Interviewer: What is the target, and what does the binder look like at the outset? The target sequence is: MDLEAVNAVCLSTFGEPVILWPDRTEPPPVHLTGIVSVPAGLERPGPMGAPRPEADPRLTVRSADLPAIHMGDPLKVRGVPYSIASRIDRLDGLTTLILRPR
The starting binder is: PDLKGLKRLAKGLKKAFKKLGVPKIEKKMLQAYKQLVKVIQEGNLDVSDSDVIRIFADPLKEYVKSVGPDNEKDVLAAIDKNYDEVMAAQ

Co-folded model of the target and the binder:
Amino acid sequence: MDLEAVNAVCLSTFGEPVILWPDRTEPPPVHLTGIVSVPAGLERPGPMGAPRPEADPRLTVRSADLPAIHMGDPLKVRGVPYSIASRIDRLDGLTTLILRPR
Amino acid sequence: PDLKGLKRLAKGLKKAFKKLGVPKIEKKMLQAYKQLVKVIQEGNLDVSDSDVIRIFADPLKEYVKSVGPDNEKDVLAAIDKNYDEVMAAQ
């Protein structure tokens, strides 16, 4: 299906480099392109000015580029480490990963 | 393949993004559009205009959320409005 080529153009234009360690073990890591987005934050700091929790970012990648992964697998975007908290497979050939800060 | 709907979407979004003052998003949207047209036509890809429009809009919306402009809701709404208008004309 040629729709994967359409997704590839979109990801290469809108995405950024991602480094993933799909087995939690050492090298080799997998290098991907993905779009990192942050859901709109709904909560403000708690009483007495406590810092608000950061909203969990999401990473959207081509499903065809994603290796076998496990929850908890580490990844980096812009040098910031995360772990994979959950996975949402989409029908359009994309996969969204919910990330948790490490 | 005939990409009239995709072209109409890109033109509508160019106008909307210029009015909304989001030049970074406008540039990236146009870059993706131009590359899609090139890849599809040069490769003679077997894709429909409607499928390309659908696949183009979704990552663009994720990119808007990645940039996080102050008027994010208005930018996303403009994408939805232009998408709906183009798809209704198909």
């Amino acid at each position: 299906m040629d729709l994967e080529a359409v997704n590839a153009v979109c990801l290469s234009t809108f995405g950024e480099p991602v480094i993933l360690w799909p087995d939690r073990t050492e090298p080799p890591p997998v290098h991907l392109t993905g779009i990192v987005s942050v859901p709109a934050g709904l909560e403000r700091p708690g009483p007495m000015g406590a810092p608000r929790p950061e909203a969990d970012p999401r990473l959207t990648v081509r499903s065809a580029d994603l290796p076998a992964i496990h929850m908890g697998d580490p990844l980096k975007v812009r040098g910031v480490p995360y772990s994979i908290a959950s996975r949402i497979d989409r029908l359009d050939g994309l996969t969204t990963l919910i990330l948790r800060p490490r | 393949p005939d990409l009239k709907g995709l072209k109409r979407l890109a033109k509508g979004l160019k106008k909307a993004f210029k009015k909304l003052g989001v030049p970074k998003i406008e540039k990236k949207m146009l870059q993706a559009y131009k590359q899609l047209v090139k890849v599809i036509q040069e490769g003679n890809l077997d894709v429909s205009d409607s499928d390309v429009i659908r696949i183009f809009a979704d990552p663009l919306k994720e990119y808007v959320k990645s940039v996080g402009p102050d008027n994010e809701k208005d930018v996303l709404a403009a994408i939805d409005k232009n998408y709906d208008e183009v798809m209704a004309a198909q």

Designer: The target is a head-to-tail stopper from Methylococcus, possibly one domain of it. Proteins of this family sit where the head of a tailed phage meets its tail. The binder is a 90-residue, mostly helical minibinder.

Interviewer: Where on the target does it sit?

Designer: Mainly along the target's first helix, from Asp2 to Phe14, which offers greasy side chains such as Leu3, Val6, Val9 and Phe14. Next to it lie a strand edge, Ile35 to Ser37, and a loop carrying Arg90 and Asp92. The binder's second and third helices cover this surface, and the loop between them reaches Asp2. Structures and outcomes alike are computed, not measured, so whether any of these designs really binds is unknown.

Interviewer: Start with the binder's third helix. What about glutamate 62 to aspartate?

Designer: Glu62 lies against the target's Ile35 and hydrogen-bonds to Ser37. The calculation sees no real difference, so the working design stays as it is. Asp62 still touches Ile35 and Ser37, though without the hydrogen bond. The likely reason is that the shorter side chain keeps the negative charge in the same area.

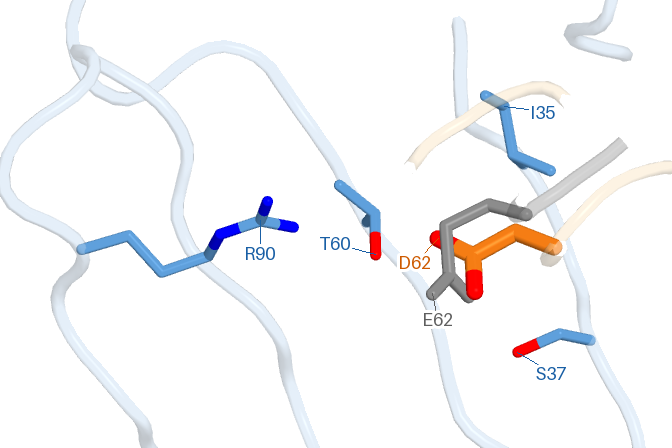
Glutamate 62 to aspartate, with the old side chain gray, the new one orange, and the target's Ile35, Ser37, Thr60 and Arg90 blue. Each close-up shows one of several predicted models, with close polar atoms joined by dashes; the text goes by what most predictions agree on, which may be fewer bonds.

Interviewer: Next, a pair: aspartate 46 to glutamate, with phenylalanine 56 to tyrosine.

Designer: Asp46, in the loop, uses its backbone to hydrogen-bond to the target's Asp2. Phe56, on helix 3, only grazes Cys10. Together the mutations are disfavored by the calculation, and neither is kept. The backbone bond survives and Tyr56 still only grazes Cys10, but Glu46 now holds its negative charge close to Asp2, and Ser66 loses its bond to Val36. Repulsion between the two acids may contribute, though the pair can't be split.

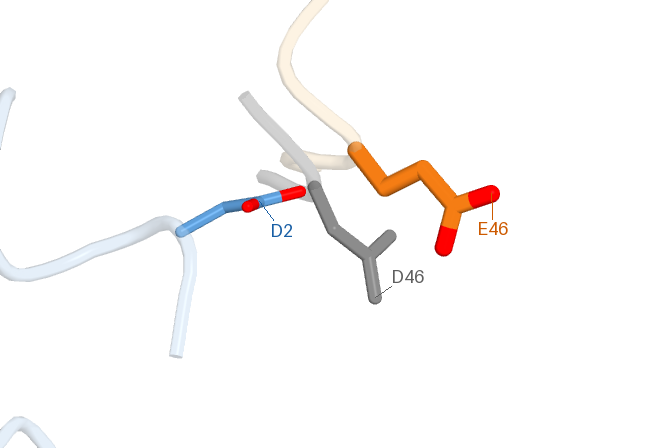
Aspartate 46 to glutamate beside the target's Asp2, with the old binder laid onto the new pose.

Interviewer: What about serine 66 to isoleucine?

Designer: Ser66, towards the end of helix 3, has a side chain that hydrogen-bonds to the backbone of the target's Val36. This variant is a much poorer predicted binder and is dropped. Ile66 rests against Val36 but cannot make that bond, and elsewhere the salt bridge from Asp58 to Arg90 disappears. Swapping a polar partner for a greasy one probably leaves the strand's backbone unsatisfied.

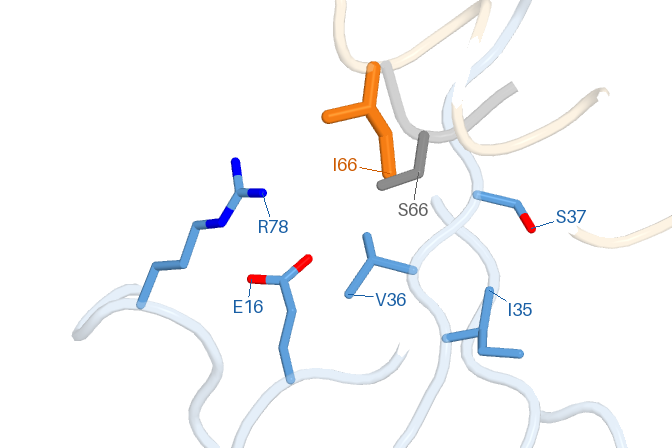
Serine 66 to isoleucine, near the target's Glu16, Ile35, Val36, Ser37 and Arg78.

Interviewer: One position earlier, lysine 65 to glutamine?

Designer: Lys65 is at the rim, with only light contact to the target's Ser37 and Val38. The mutation is computed to be favorable, a plain gain, and Gln65 joins the working design. It sits more firmly against both residues, while Glu62 trades its contacts with Ile35 and Ser37 for a hydrogen bond to Thr60. An uncharged but still polar side chain may settle more easily here.

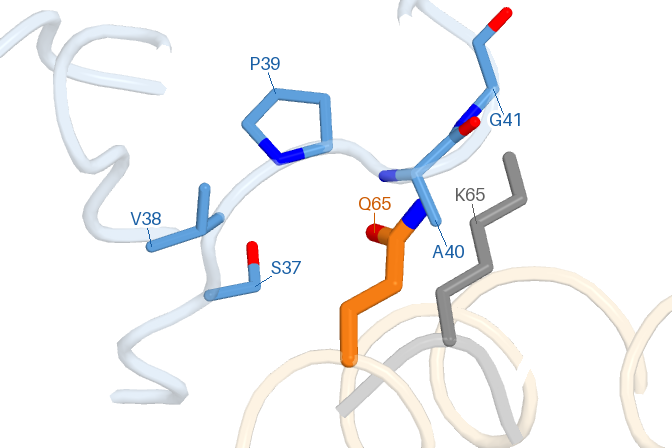
Lysine 65 to glutamine, near the target's Ser37, Val38, Pro39, Ala40 and Gly41.

Interviewer: With Gln65 in place, consider lysine 28 to serine together with serine 66 to tyrosine.

Designer: Lys28, on helix 2, hydrogen-bonds to the backbone of Thr13 and lies along Phe14. Ser66 still holds the backbone of Val36. The pair brings a large predicted loss, so the working design is unchanged. The model finds no trustworthy placement for the variant, so there are no new contacts to interpret. The blame can't be divided from this result alone.

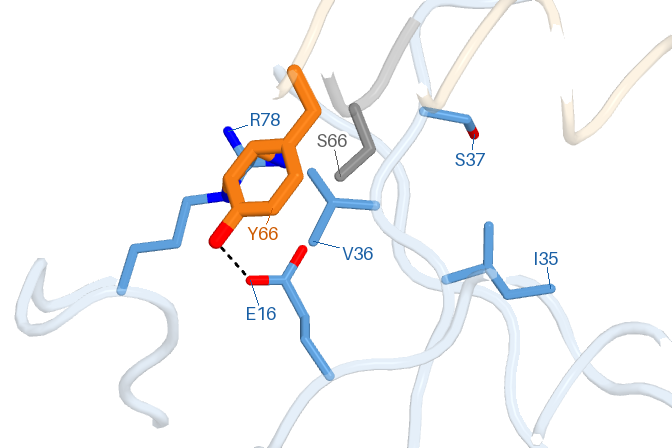
Serine 66 to tyrosine, near the target's Glu16, Ile35, Val36, Ser37 and Arg78.

Interviewer: And on helix 4, glutamate 72 to glutamine?

Designer: Glu72 has only marginal contact with the target's Val38 and Ala40. The variant comes out level with the working design, which stands. Gln72 has no lasting contact with the target, so there was probably little here to lose.

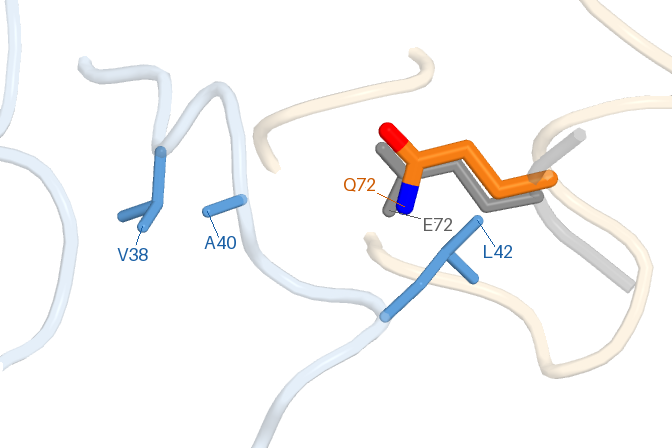
Glutamate 72 to glutamine, near the target's Val38, Ala40 and Leu42.

Interviewer: Back to position 65, now glutamine to threonine.

Designer: Gln65 rests on the target's Ser37 and Val38. The change is computed to be unfavorable, and Gln65 stays. Thr65 reaches Ser37 but no longer Val38, which fits a side chain that is simply too short.

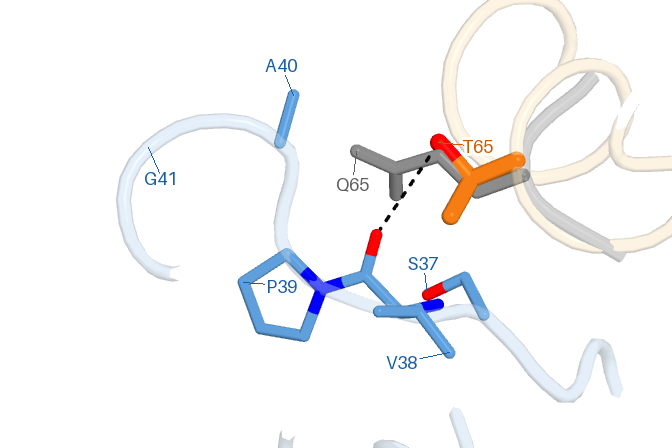
Glutamine 65 to threonine, near the target's Ser37, Val38, Pro39, Ala40 and Gly41.

Interviewer: Then aspartate 46 to asparagine, alone this time.

Designer: Asp46 meets the target's Asp2 through backbone hydrogen bonds, one of them backbone to backbone. The prediction hardly moves, and Asp46 is retained. Asn46 keeps a backbone bond to Asp2. Since the backbone does the work, losing the side chain's charge plausibly matters little.

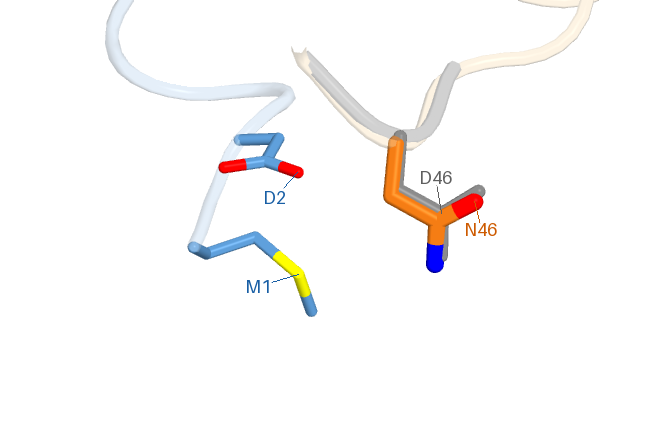
Aspartate 46 to asparagine, near the target's Met1 and Asp2.

Interviewer: What if aspartate 46 becomes tyrosine and leucine 60 becomes tyrosine as well?

Designer: Asp46 has those backbone bonds to Asp2, and Leu60, on helix 3, presses on the target's Phe14. This variant is strongly disfavored by the calculation and goes no further. Its predicted placement is too uncertain to read contacts from, and the two mutations can't yet be told apart.

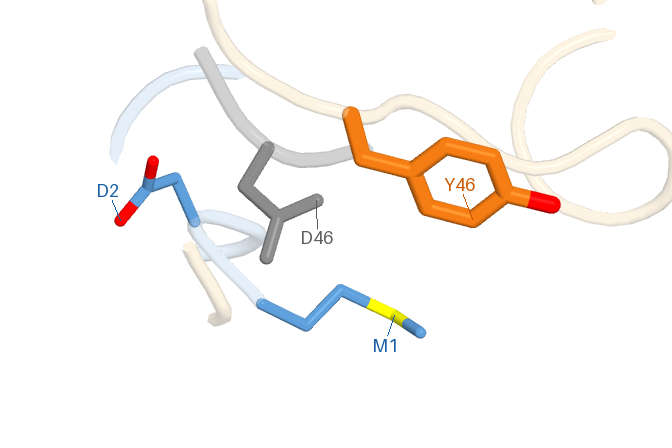
Aspartate 46 to tyrosine near the target's Met1 and Asp2, with the variant laid onto the earlier design's pose.

Interviewer: On helix 2, methionine 29 to glutamate?

Designer: Met29 brushes the edge of the target's Phe14 and does little else. Even so, the predicted loss is large, and Met29 remains. Glu29 has no steady contact with the target. A negative charge is a poor neighbor for a greasy aromatic ring, which may be part of it, but so slight a contact doesn't fully explain so big a drop.

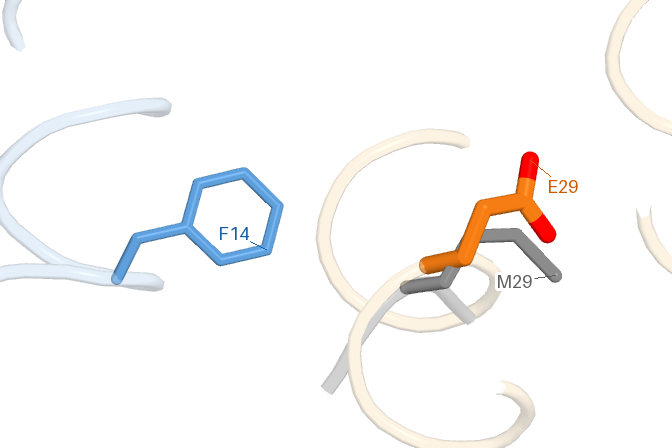
Methionine 29 to glutamate, near the target's Phe14.

Interviewer: Lysine 28 to serine returns, now paired with lysine 73 to isoleucine.

Designer: Lys28 bonds to the backbone of Thr13 and covers Phe14; Lys73, on helix 4, has no steady contact with the target. The pair is neither a better nor a poorer predicted binder, so the working design carries on. Ser28 still touches Phe14 but loses the bond to Thr13, and Asp46 loses its backbone bond to Asp2. The contacts don't explain why those losses cost nothing overall.

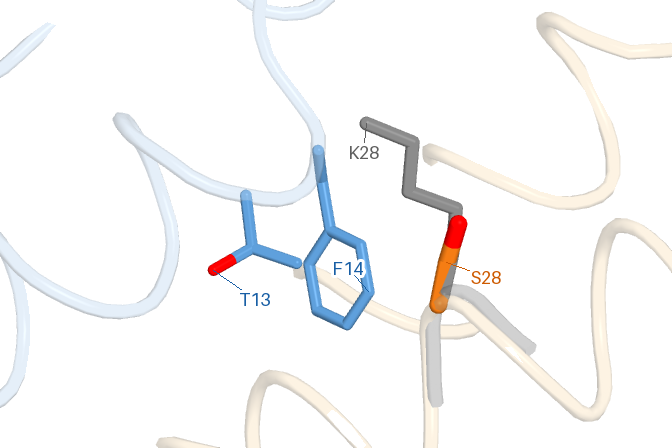
Lysine 28 to serine, near the target's Thr13 and Phe14.

Interviewer: Another pair: glutamine 31 to arginine with leucine 60 to tyrosine.

Designer: Gln31, on helix 2, sits against the target's Thr13, and Leu60 against Phe14. Together they make a far poorer predicted binder, and both are rejected. Once more the model gives no reliable placement, so the contacts offer no explanation.

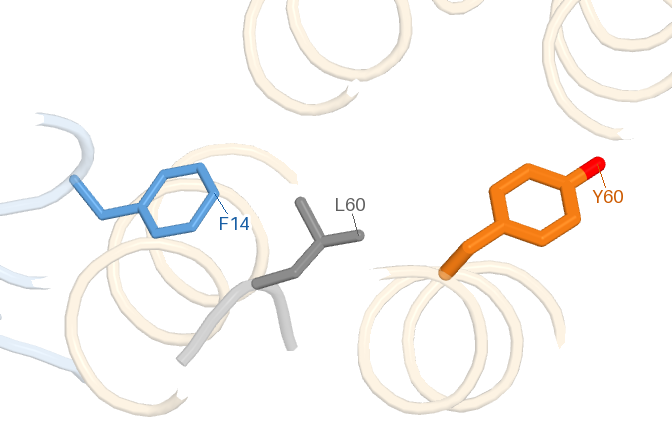
Leucine 60 to tyrosine near the target's Phe14, with the variant laid onto the earlier design's pose.

Interviewer: Glycine 43 to lysine, near the end of helix 2?

Designer: Gly43 has no steady contact with the target. The calculation is indifferent, and glycine is kept. Lys43 doesn't engage the target either, which probably accounts for the flat result.

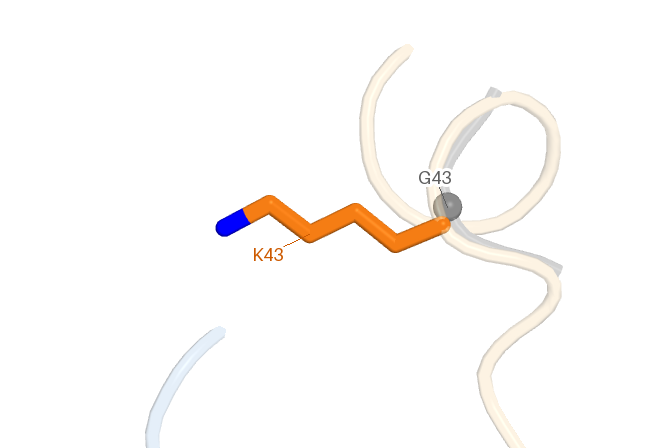
Glycine 43 to lysine, with no target residue close enough to be drawn.

Interviewer: Glutamate 72 again, this time to methionine.

Designer: Glu72 is the residue with marginal contact to Val38 and Ala40. There is no meaningful predicted change, so Glu72 stays. Met72 keeps only a faint touch on Ala40. Charged, polar or greasy, a side chain here seems too peripheral to matter much.

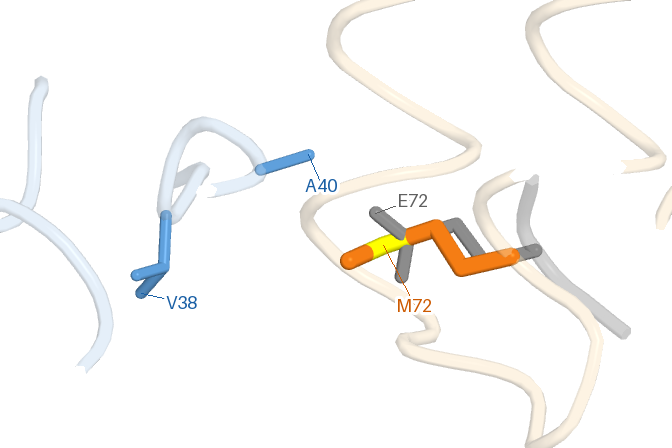
Glutamate 72 to methionine, near the target's Val38 and Ala40.

Interviewer: And glutamine 31 to lysine, by itself?

Designer: Gln31 lies against the target's Thr13. Lysine is predicted to do about as well, and the working design keeps glutamine. Lys31 still covers Thr13, and neighboring Lys28 now touches it too. Both side chains are long and polar, which likely explains the tolerance.

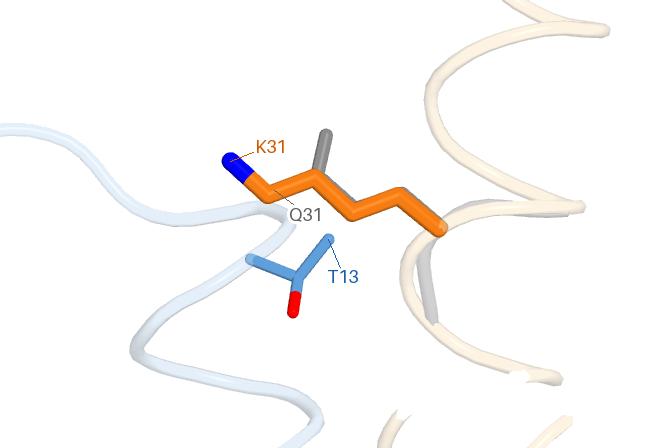
Glutamine 31 to lysine, near the target's Thr13.

Interviewer: Leucine 60 to tyrosine has appeared only in pairs. What does it do alone?

Designer: Leu60 presses on Phe14. By itself the mutation is computed to be neutral, and leucine is retained. Tyr60 also rests on Phe14, and an aromatic ring is a natural companion for another. That shifts suspicion in the two earlier pairs towards Asp46 to tyrosine and Gln31 to arginine, or to how each combines with Tyr60.

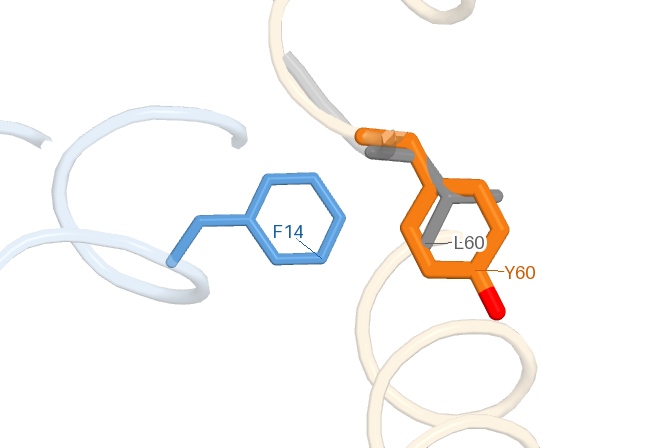
Leucine 60 to tyrosine, near the target's Phe14.

Interviewer: Now glutamine 35 to methionine with glutamate 62 to threonine.

Designer: Gln35, on helix 2, touches the target's Val9. In the working design Glu62 hydrogen-bonds to Thr60 and forms a salt bridge with Arg90. The pair is computed to be highly unfavorable and is discarded. Met35 still covers Val9, but Thr62 touches only Ile35 and Ser37. Threonine has no charge to offer Arg90, a plausible cause, though the two mutations aren't separated.

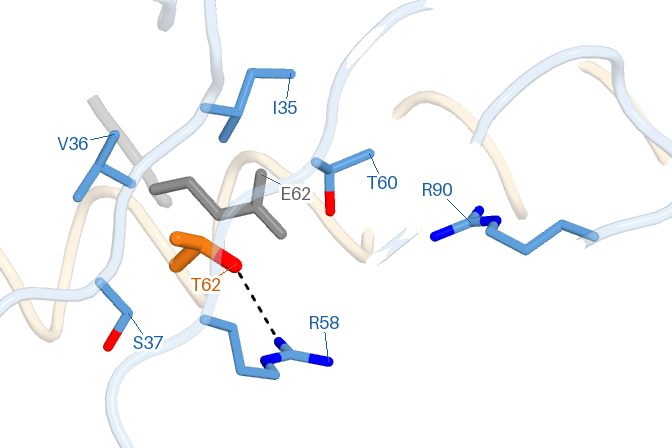
Glutamate 62 to threonine, near the target's Ile35, Val36, Ser37, Arg58, Thr60 and Arg90.

Interviewer: Leucine 60 to valine?

Designer: Leu60 is still the residue against Phe14. This smaller side chain brings a large predicted loss, so leucine remains. Val60 does touch Phe14, while Glu62 loses its contact with Thr60. Valine may fill the space less well, but the contacts alone don't account for the size of the drop.

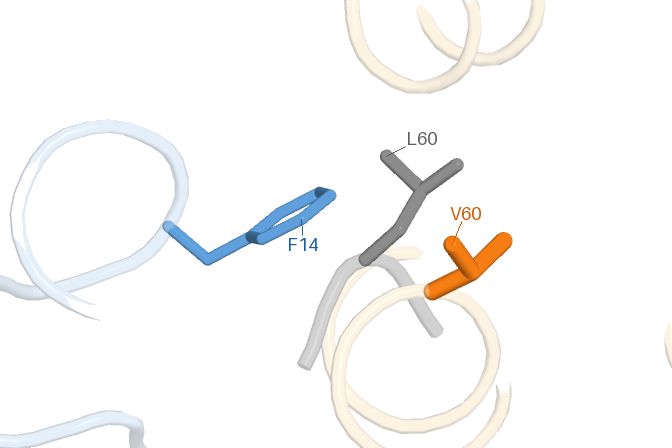
Leucine 60 to valine, near the target's Phe14.

Interviewer: And isoleucine 55 to tyrosine, with glutamine 65 back to lysine?

Designer: Ile55, on helix 3, sits on the target's Leu3 and Val6, and Gln65 on Ser37 and Val38. The pair is favored by the calculation, a plain gain, and both mutations enter the working design. Tyr55 covers Leu3, Val6, Asn7 and Asp92, while Lys65 returns to light contact. The larger aromatic surface is the likelier source of the gain, though this comparison doesn't isolate it.

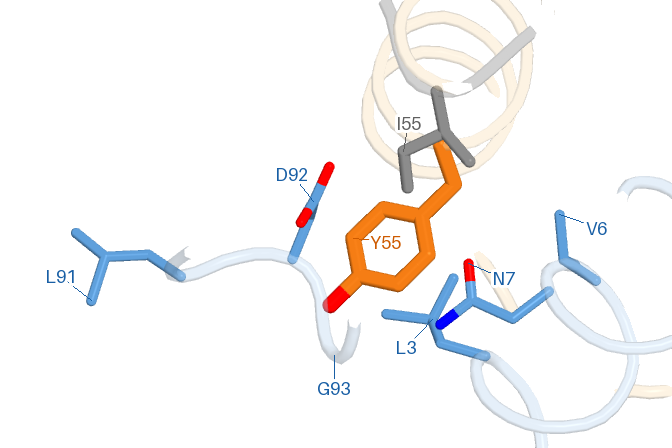
Isoleucine 55 to tyrosine, near the target's Leu3, Val6, Asn7, Leu91, Asp92 and Gly93.

Interviewer: So which design ends up best?

Designer: That last one. With Lys65 restored, it differs from the starting binder only by Tyr55, and it is a far better predicted binder than that start. This comparison does isolate the tyrosine. The final sequence is: PDLKGLKRLAKGLKKAFKKLGVPKIEKKMLQAYKQLVKVIQEGNLDVSDSDVIRYFADPLKEYVKSVGPDNEKDVLAAIDKNYDEVMAAQ

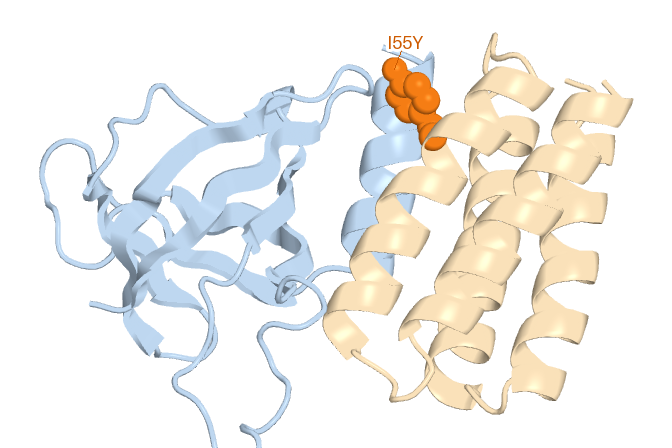
The whole final complex, with the target pale blue, the binder pale orange, and Tyr55, the side chain that differs from the start, as orange spheres.

Interviewer: What, then, does this target want from a binder?

Designer: The predictions favor a broad aromatic at position 55, over Leu3, Val6 and Asn7. Position 60 needs enough bulk against Phe14: leucine and tyrosine serve equally, valine does not. Position 29, beside the same ring, should not be glutamate.

Polar partners matter at the strand edge. Serine 66 suits the backbone of Val36, and isoleucine there is costly; tyrosine is suspect, but was tried only in a pair. Position 62 favors an acid near Ser37 and Arg90, with threonine doubtful for the same reason. At 65, a long polar side chain beats threonine. Glutamine beats lysine beside Ile55, but the two aren't compared beside Tyr55.

Near Asp2, aspartate or asparagine 46 works. Glutamate and tyrosine look risky, though neither is tested alone. Glutamine or lysine suits position 31 against Thr13, while arginine is doubtful. Positions 43 and 72 tolerate change but offer no predicted gain, so the effort belongs at the center of the interface.